# Binder substitutions at the exposed strand edges of Agaricomycetes MoaE

The chemical problem at this site was how to cover exposed β-strands. Their backbone amides and carbonyls needed hydrogen-bond partners in register, while the surrounding surface mixed hydrophobic patches with charged side chains. The target was the molybdopterin biosynthesis protein MoaE from Agaricomycetes, possibly one domain of it, and the starting design was a 67-residue minibinder.

Target sequence: MVQTGKVVTRLDYQAYTKLALKTTDNILAATRKSVSGMLHAAVYHRLGTVPVGEPSIVIAVSSPHRKEAFVACEMILEDVKARAQIWKREFYEGEPDQTAEWKENHP

Starting binder: MKNYIKLIDAKEDIEEVMKEAVEILKKEGWDNVSVLKDFDDIEEEDEDKGKNRIFLHFDKGGEEEEQ

Predicted structure:
């Protein structure tokens, strides 16, 4: 049985801006307590229409330790997707735009 | 230790934004910066799970590694 999947044509993101910024700040603080050597961090999340094949979020972490910077980036991403007040809407080939529904960002 | 958090308009050039982030973090005096780019249009059910993420690493040697 061949499973047929829908083709995403674009993504749309909206946020409760002040809450999303605060929640993300809290996530960074918690990650620093969990990951030794996490120093500075940048989290840039796109809002509006993101084309297929482009990144929706960029996370950067500095550290004296390469592995810890890597681990922190991944942990921050998972927590932001789970907790930040940012919602996405996926649009599919062959479906009217009105059928797209806002949903939580899924890690 | 500083946090740089932005919600940015999708019309902005995300690659230039990423470069800005790397430059800011390196100015704070640390040689190792890891960058994660997340592509939310790739389904996790794909046999290549995890390929919706690209990691870049920057140090004084300038070497980049993709995971």
């Amino acid at each position: 049985m061949v499973q047929t999947g829908k083709v995403v044509t674009r993504l749309d993101y909206q946020a409760y801006t002040k809450l999303a910024l605060k929640t993300t700040d809290n996530i960074l603080a918690a990650t620093r307590k969990s990951v030794s050597g996490m120093l500075h961090a940048a989290v840039y999340h796109r809002l509006g229409t993101v084309p297929v094949g482009e990144p929706s979020i960029v996370i950067a972490v500095s550290s004296p330790h390469r592995k810890e910077a890597f681990v922190a980036c991944e942990m921050i991403l998972e927590d932001v997707k789970a907790r930040a007040q940012i919602w996405k809407r996926e649009f599919y080939e062959g479906e009217p735009d009105q059928t797209a529904e806002w949903k939580e960002n899924h890690p | 230790m500083k946090n740089y958090i932005k919600l940015i308009d999708a019309k902005e050039d995300i690659e230039e934004v990423m470069k800005e982030a790397v430059e800011i973090l390196k100015k704070e005096g640390w040689d190792n910066v890891s960058v994660l780019k997340d592509f939310d249009d790739i389904e996790e059910e794909d046999e290549d799970k995890g390929k919706n993420r690209i990691f870049l690493h920057f140090d004084k040697g300038g070497e980049e590694e993709e995971q």

Every statement about binding here is a prediction, based on scoring an interface that was itself modelled rather than measured.

In the starting model, the binder's first strand paired with the target backbone from Ala41 to Leu47, and its second strand paired with the stretch from Ser56 to Ser63. The binder's helix lay across the target sheet between them. All substitutions were in the binder, and each variant was made from the running best and compared with it.

## Tyr4 to Thr, Lys6 to Ile and Leu25 to Phe

With these three substitutions, predicted binding was much weaker. Tyr4 and Lys6 had paired with the target backbone at Ala41, Val43 and His45, while Leu25 in the helix had rested on target His40 and Ala60 to Ser62. The variant could not be docked reliably, so its contacts were unknown and no single substitution could be blamed. The starting design remained the running best.

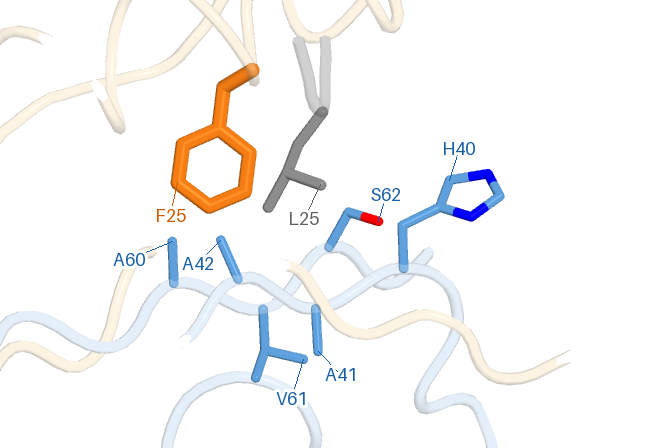
Leu25 to Phe laid onto the earlier pose near target His40, Ala60 and Ser62, with the old side chain gray, the new one orange and target residues blue. Here and below, any dashes link polar atoms that lie close in one sampled model; the text goes by what most predictions agree on, which may be fewer bonds.

## Asp41 to Glu

The Asp41 to Glu variant scored below the running best and was dropped. In its loop, Asp41 had touched target Val52 and hydrogen-bonded to the backbone of Gly53. Glutamate held no lasting contact, and the binder shifted. Since the charge was unchanged, the extra methylene may have carried the carboxylate past its backbone partner.

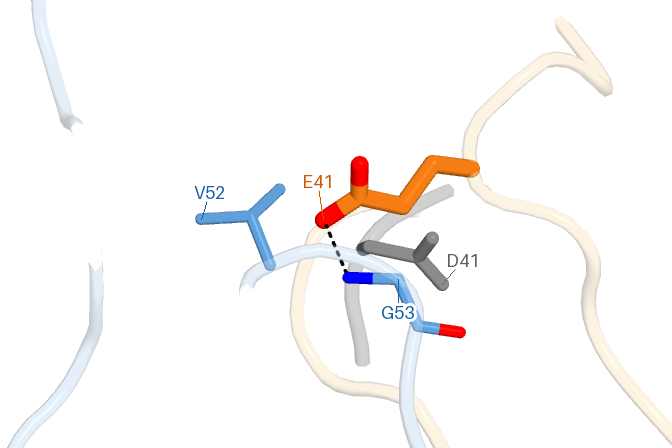
Asp41 to Glu near target Val52 and Gly53, with the old binder laid onto the new pose.

## Ala21 to Ile

Ala21 to Ile left predicted binding about the same. Both side chains lay against target Tyr44 from the helix. Binder Ile8 gained contact with that ring, but Met18, Leu25 and Val35 lost contacts with target Val58, Ser62 and Ala60, respectively. The added bulk seemed to redistribute the packing without improving it, and alanine was retained.

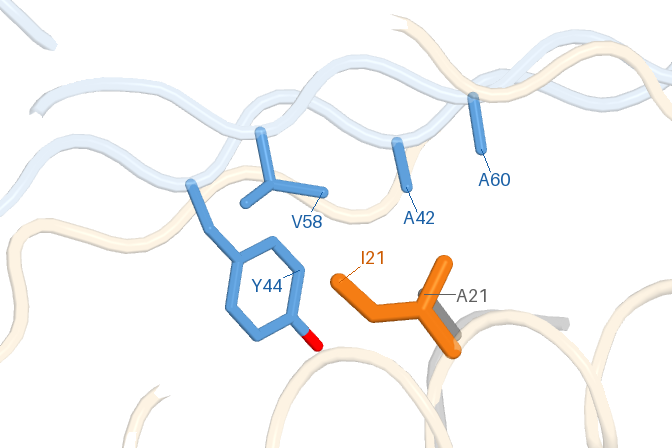
Ala21 to Ile among target Ala42, Tyr44, Val58 and Ala60.

## Asp40 to Pro

Predicted binding was stronger with Asp40 to Pro, and this variant became the running best. The loop aspartate had hydrogen-bonded to target Tyr13 and formed salt bridges with Lys81 and Lys88. Proline gave these up and settled against target Leu11 and Ser56. Elsewhere, binder Glu64 and Glu66 gained salt bridges to target Arg66, although a few contacts were lost, including hydrogen bonds to target Arg32 and Pro64.

Proline restricts the backbone and offers a nonpolar ring, so a stiffer loop with snug packing may have been worth more than ion pairs that compete with water.

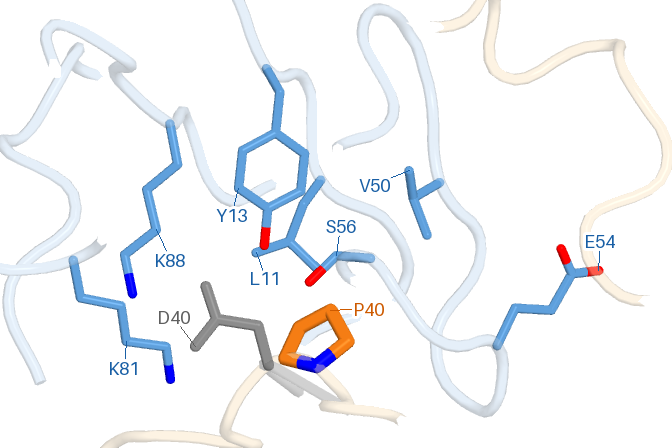
Asp40 to Pro with target Leu11, Tyr13, Ser56, Lys81 and Lys88.

## Ile8 to Val, Asn32 to Arg and Arg53 to Leu

This combination was expected to be a weaker binder and was not kept. Val8 preserved the backbone pairing with target His45 and Leu47, but touched Tyr44 where isoleucine had touched Arg46. Position 32 lost its backbone bond to target Ser63. On the third strand, Leu53 retained neither the arginine's salt bridge to target Glu74 nor its contact with Leu77. The pose also moved, and any of these changes could have contributed.

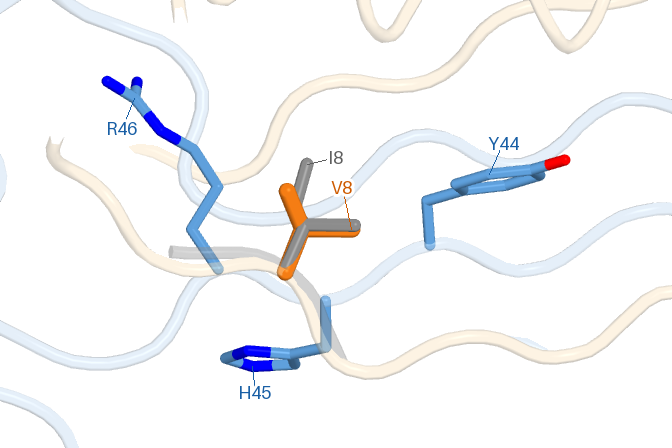
Ile8 to Val beside target Tyr44, His45 and Arg46.

## Tyr4 to Phe, Lys6 to Ile and Glu44 to Asp

Together these scored far below the running best and were discarded. Positions 4 and 6 had been part of the first strand's pairing, whereas binder Glu44 had only grazed the target. No trustworthy complex emerged to compare. Lys6 to Ile was shared with the first variant, which made it a suspect, but position 4 had also changed both times.

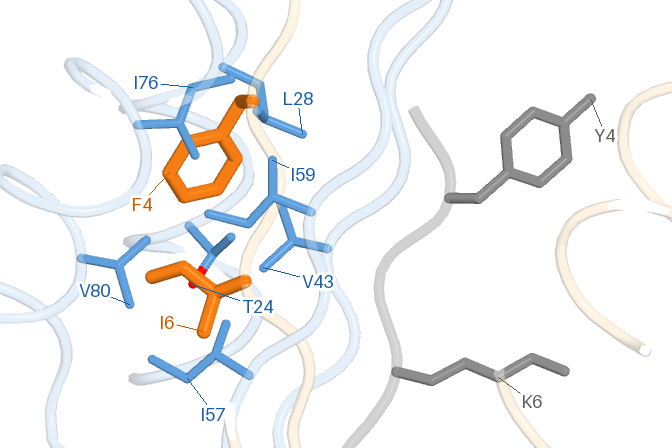
Tyr4 to Phe and Lys6 to Ile laid onto the earlier pose, with target Thr24, Leu28, Val43, Ile57 and Ile59.

## Leu36 to His

Leu36 to His alone made predicted binding much weaker, so leucine stayed. From the second strand, it had paired with the backbone of target Ile59 and packed against Cys73, Glu74 and Leu77 on a target helix. Histidine maintained none of this, and neighbouring Val35 lost target Ala60. A flat, polar imidazole probably fitted poorly into this largely hydrophobic space and disturbed the strand pairing with it.

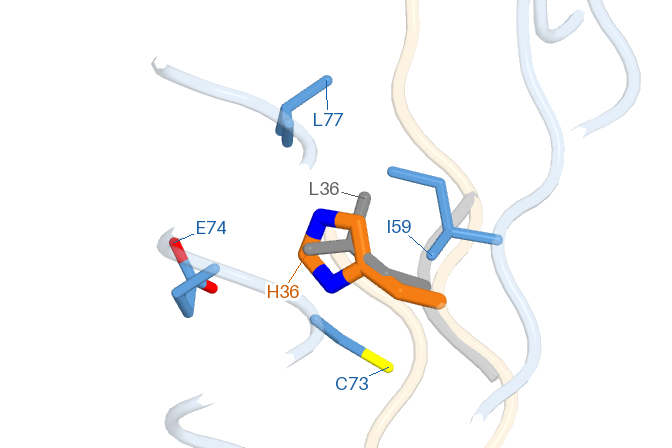
Leu36 to His with target Ile59, Cys73, Glu74 and Leu77.

## Gly29 to Val, Ser34 to Gln and Glu44 to Arg

The variant carrying these three scored below the running best and was set aside. Ser34 had paired with the backbone of target Val61 and touched Ala69, and glutamine lost both interactions. The two loop positions had little target contact before or after. The longer side chain at 34 may have crowded the strand junction, though removing a loop glycine or reversing a charge could also have mattered.

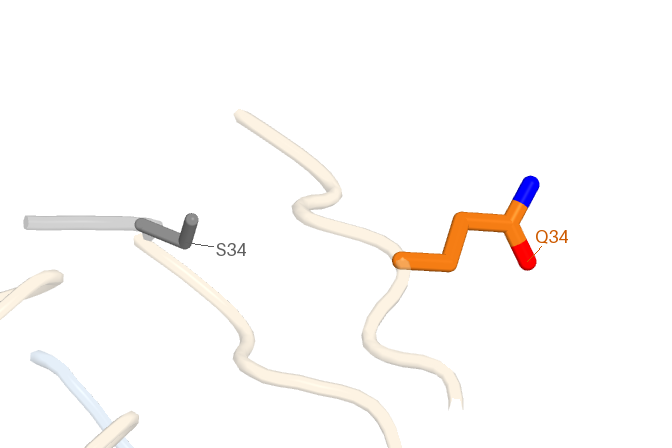
Ser34 to Gln with the old binder laid onto the new pose and no target residue close enough to be drawn.

## Glu43 to Asp

Glu43 to Asp scored level with the running best and was not adopted. This loop residue had brushed target Lys6 and Val8, and aspartate brushed target Gly5 and Lys6. Shortening an acid at the fringe of the interface apparently mattered little.

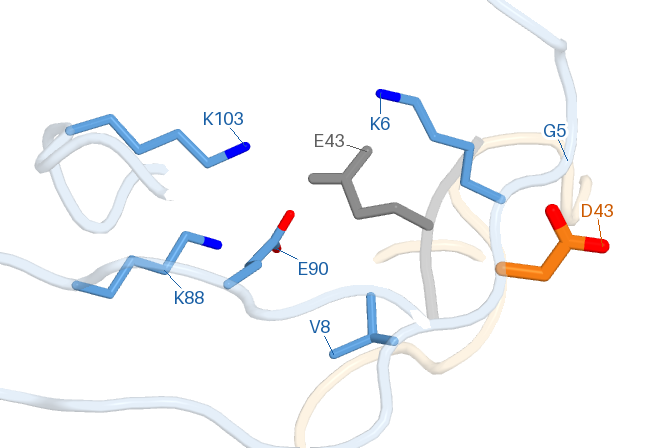
Glu43 to Asp near target Gly5, Lys6 and Val8.

## Lys2 to Val, Glu43 to Asp and Glu66 to Met

Predicted binding was essentially unchanged by this set, and the running best stood. Val2 kept the lysine's interactions with target His40 and Ala41 and added a backbone hydrogen bond to Arg32, consistent with a position that worked mainly through its backbone. Asp43 remained peripheral. Met66 gave up the salt bridge to target Arg66, so that pair was either dispensable or offset by another change.

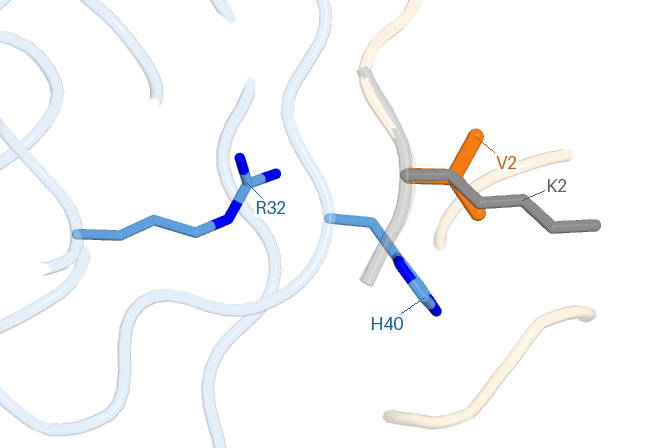
Lys2 to Val beside target Arg32 and His40.

## Trp30 to Tyr, Asn32 to Glu and Lys51 to Arg

This variant was expected to be a stronger binder, and all three substitutions entered the running best. Trp30, in the loop after the helix, had touched the target in the starting design but had no stable contact in the Pro40 design. Tyrosine lay against target Leu39 and Ser62. Glu32 kept the backbone bond to target Ser63, and position 51 stayed off the interface. The smaller aromatic ring may have seated more easily, but it was never tested alone.

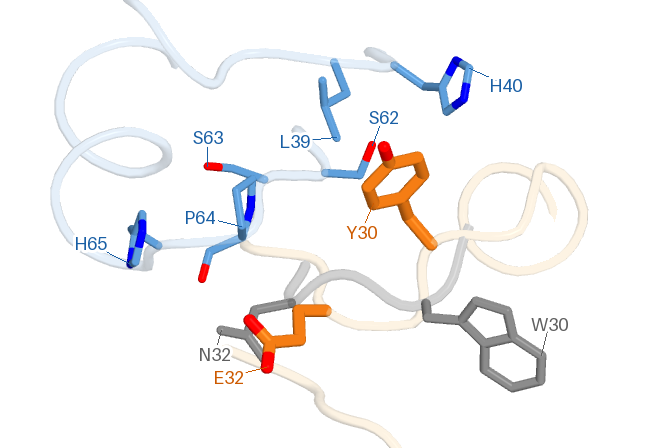
Trp30 to Tyr and Asn32 to Glu near target Leu39, His40, Ser62 and Ser63.

## Lys6 to Tyr

With Lys6 to Tyr, the design scored far below the running best, and lysine was kept. Tyrosine still paired with the backbone of target Val43 and His45 and still lay against Tyr44. Farther away, binder Leu36 lost target Glu74 and binder Glu66 lost its salt bridge. These modest differences did not explain so large a drop.

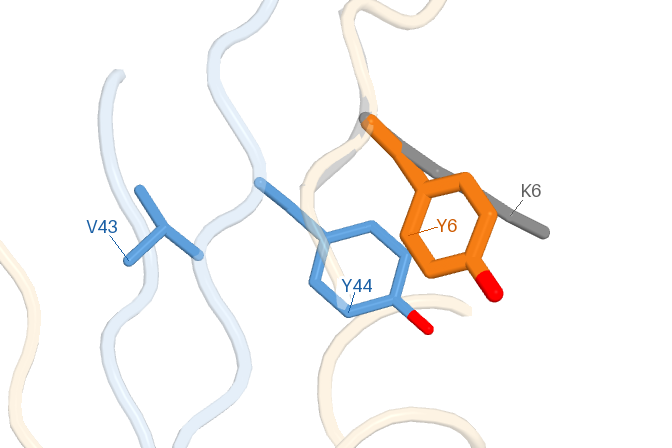
Lys6 to Tyr beside target Val43 and Tyr44.

## Ile8 to Val, Val35 to Ile and Glu44 to Ile

Predicted binding was weaker for this trio, which was not carried forward. Val8 again held its backbone pairing and touched target Tyr44. Ile35 lost the valine's contact with target Ala60, and Ile44 removed both a salt bridge to target Lys103 and a close approach to the like-charged Glu90. The binder shifted, and second-strand residues 32, 34 and 36 lost their backbone bonds to the target. That unpairing was a plausible cause, though it could not be assigned to one substitution.

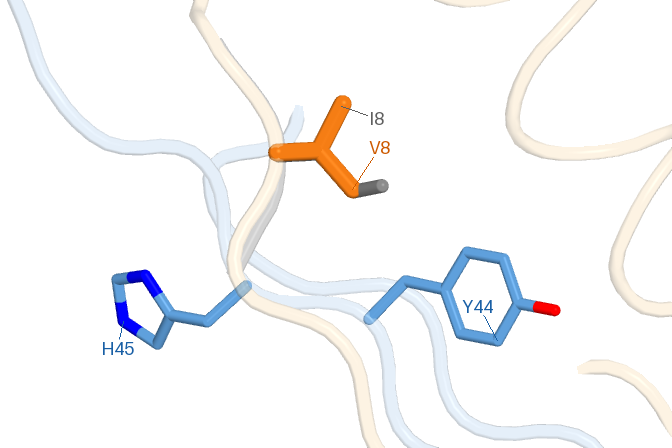
Ile8 to Val next to target Tyr44 and His45.

## Val35 to Ile

On its own, Val35 to Ile was expected to give a weaker binder, and valine stayed. Isoleucine still touched target Ala60, but binder Glu32, at the start of the same strand, lost its backbone bond to target Ser63. One extra carbon may have been enough to loosen the end of a closely fitted strand.

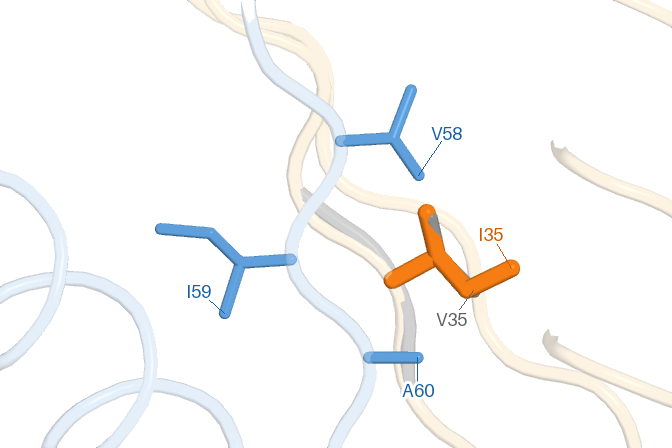
Val35 to Ile against target Val58, Ile59 and Ala60.

## Lys6 to Phe, Glu28 to Gln and Ser34 to Val

These substitutions scored far below the running best and were dropped. Lys6 and Ser34 had each helped pair a strand with the target, and Glu28 had rested on target His40. The model gave no dependable placement for the variant. An aromatic ring at position 6 had already been costly alone, so phenylalanine was a likely contributor, without clearing the other two.

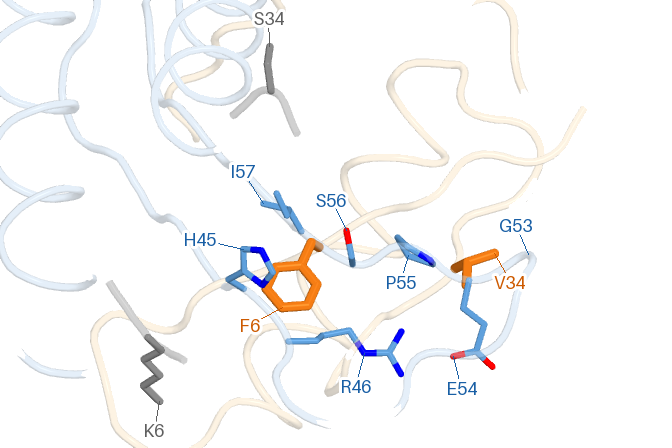
Lys6 to Phe and Ser34 to Val laid onto the earlier pose, with target His45, Arg46 and Gly53 to Ile57.

## Lys6 to Glu

Lys6 to Glu made predicted binding much weaker and was not retained. Glutamate kept the backbone bonds to target Val43 and His45 and the contact with Tyr44. However, the pose shifted, binder Leu25 lost target Ala41, and binder Glu66 lost its salt bridge. Every replacement tried at position 6 had removed a positive charge and a long, flexible chain, so either might have mattered, perhaps within the binder's own fold. The contacts did not settle this.

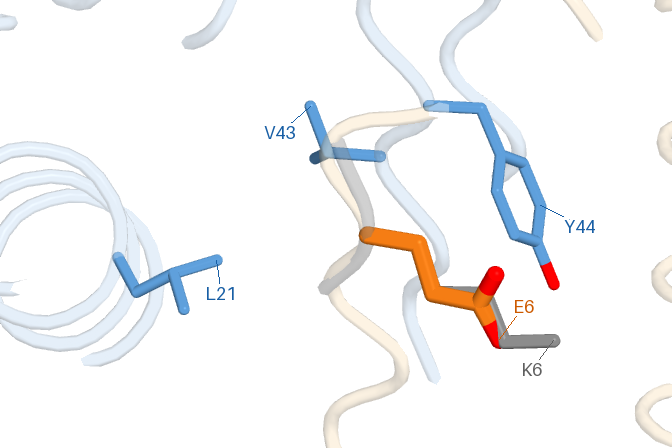
Lys6 to Glu with target Leu21, Val43 and Tyr44.

## Glu28 to Leu

The Glu28 to Leu variant scored below the running best, which stayed as it was. Both residues touched target His40 from the end of the helix, and the only contact lost was the distant salt bridge from binder Glu66 to target Arg66. A carboxylate may have suited the polar histidine better than a hydrocarbon did, but the contacts offered no clear explanation.

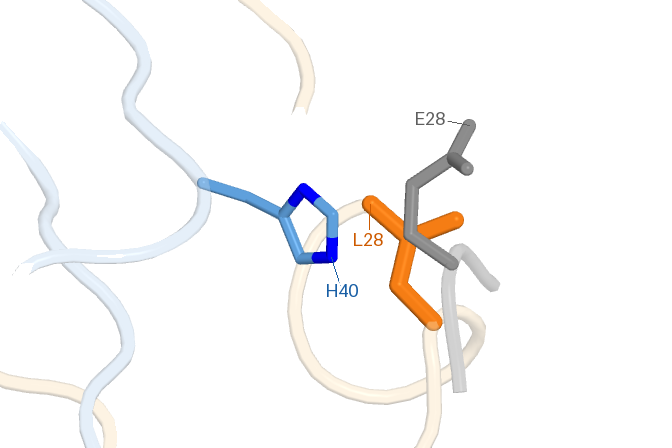
Glu28 to Leu beside target His40.

## The resulting design

The best design overall carried Trp30 to Tyr, Asn32 to Glu, Asp40 to Pro and Lys51 to Arg. It scored above the starting design, and its interface was modelled with confidence.

Final binder: MKNYIKLIDAKEDIEEVMKEAVEILKKEGYDEVSVLKDFPDIEEEDEDKGRNRIFLHFDKGGEEEEQ

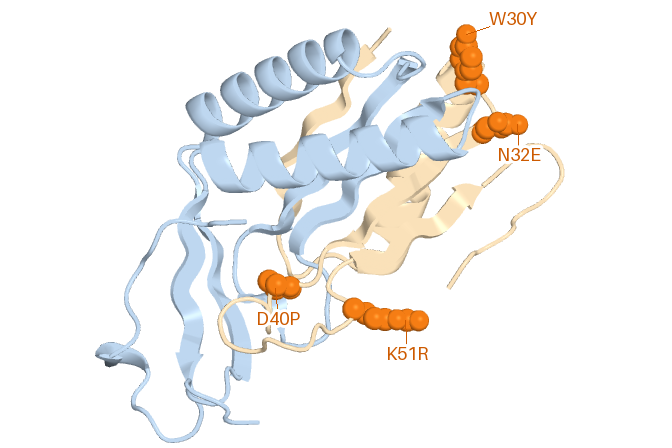
The whole final complex, with the target pale blue, the binder pale orange and the side chains that differ from the start as orange spheres.

## What the predictions favored

The predictions favored two binder strands paired in register with the target, through positions 2, 4, 6 and 8 on one side and 32, 34, 36 and 38 on the other. Along them, the preferred side chains were lysine at 6 near target Tyr44, valine at 35 against Ala60, and aliphatic leucine at 36 against Cys73 and Leu77. Small serine at 34 also appeared useful, though it was only changed in combinations. Binder Ile5, Leu7 and Leu25 supplied hydrophobic packing, and Arg53 faced target Glu74 and Glu78, but their individual contributions were not tested.

Around the strands, the models preferred proline at 40 against target Leu11, a short acid at 41 for the Gly53 backbone, and glutamate at 28 beside His40. Tyrosine at 30 was favored as part of a set. Positions 21 and 43 tolerated the substitutions tried, as did 2 and 66 in combination.

The changes to avoid, on these predictions, were aromatic or acidic residues at 6, histidine at 36, extra bulk at 35, a longer acid at 41 and leucine at 28. Keeping the strands paired and closely packed generally appeared to count for more than keeping any particular salt bridge.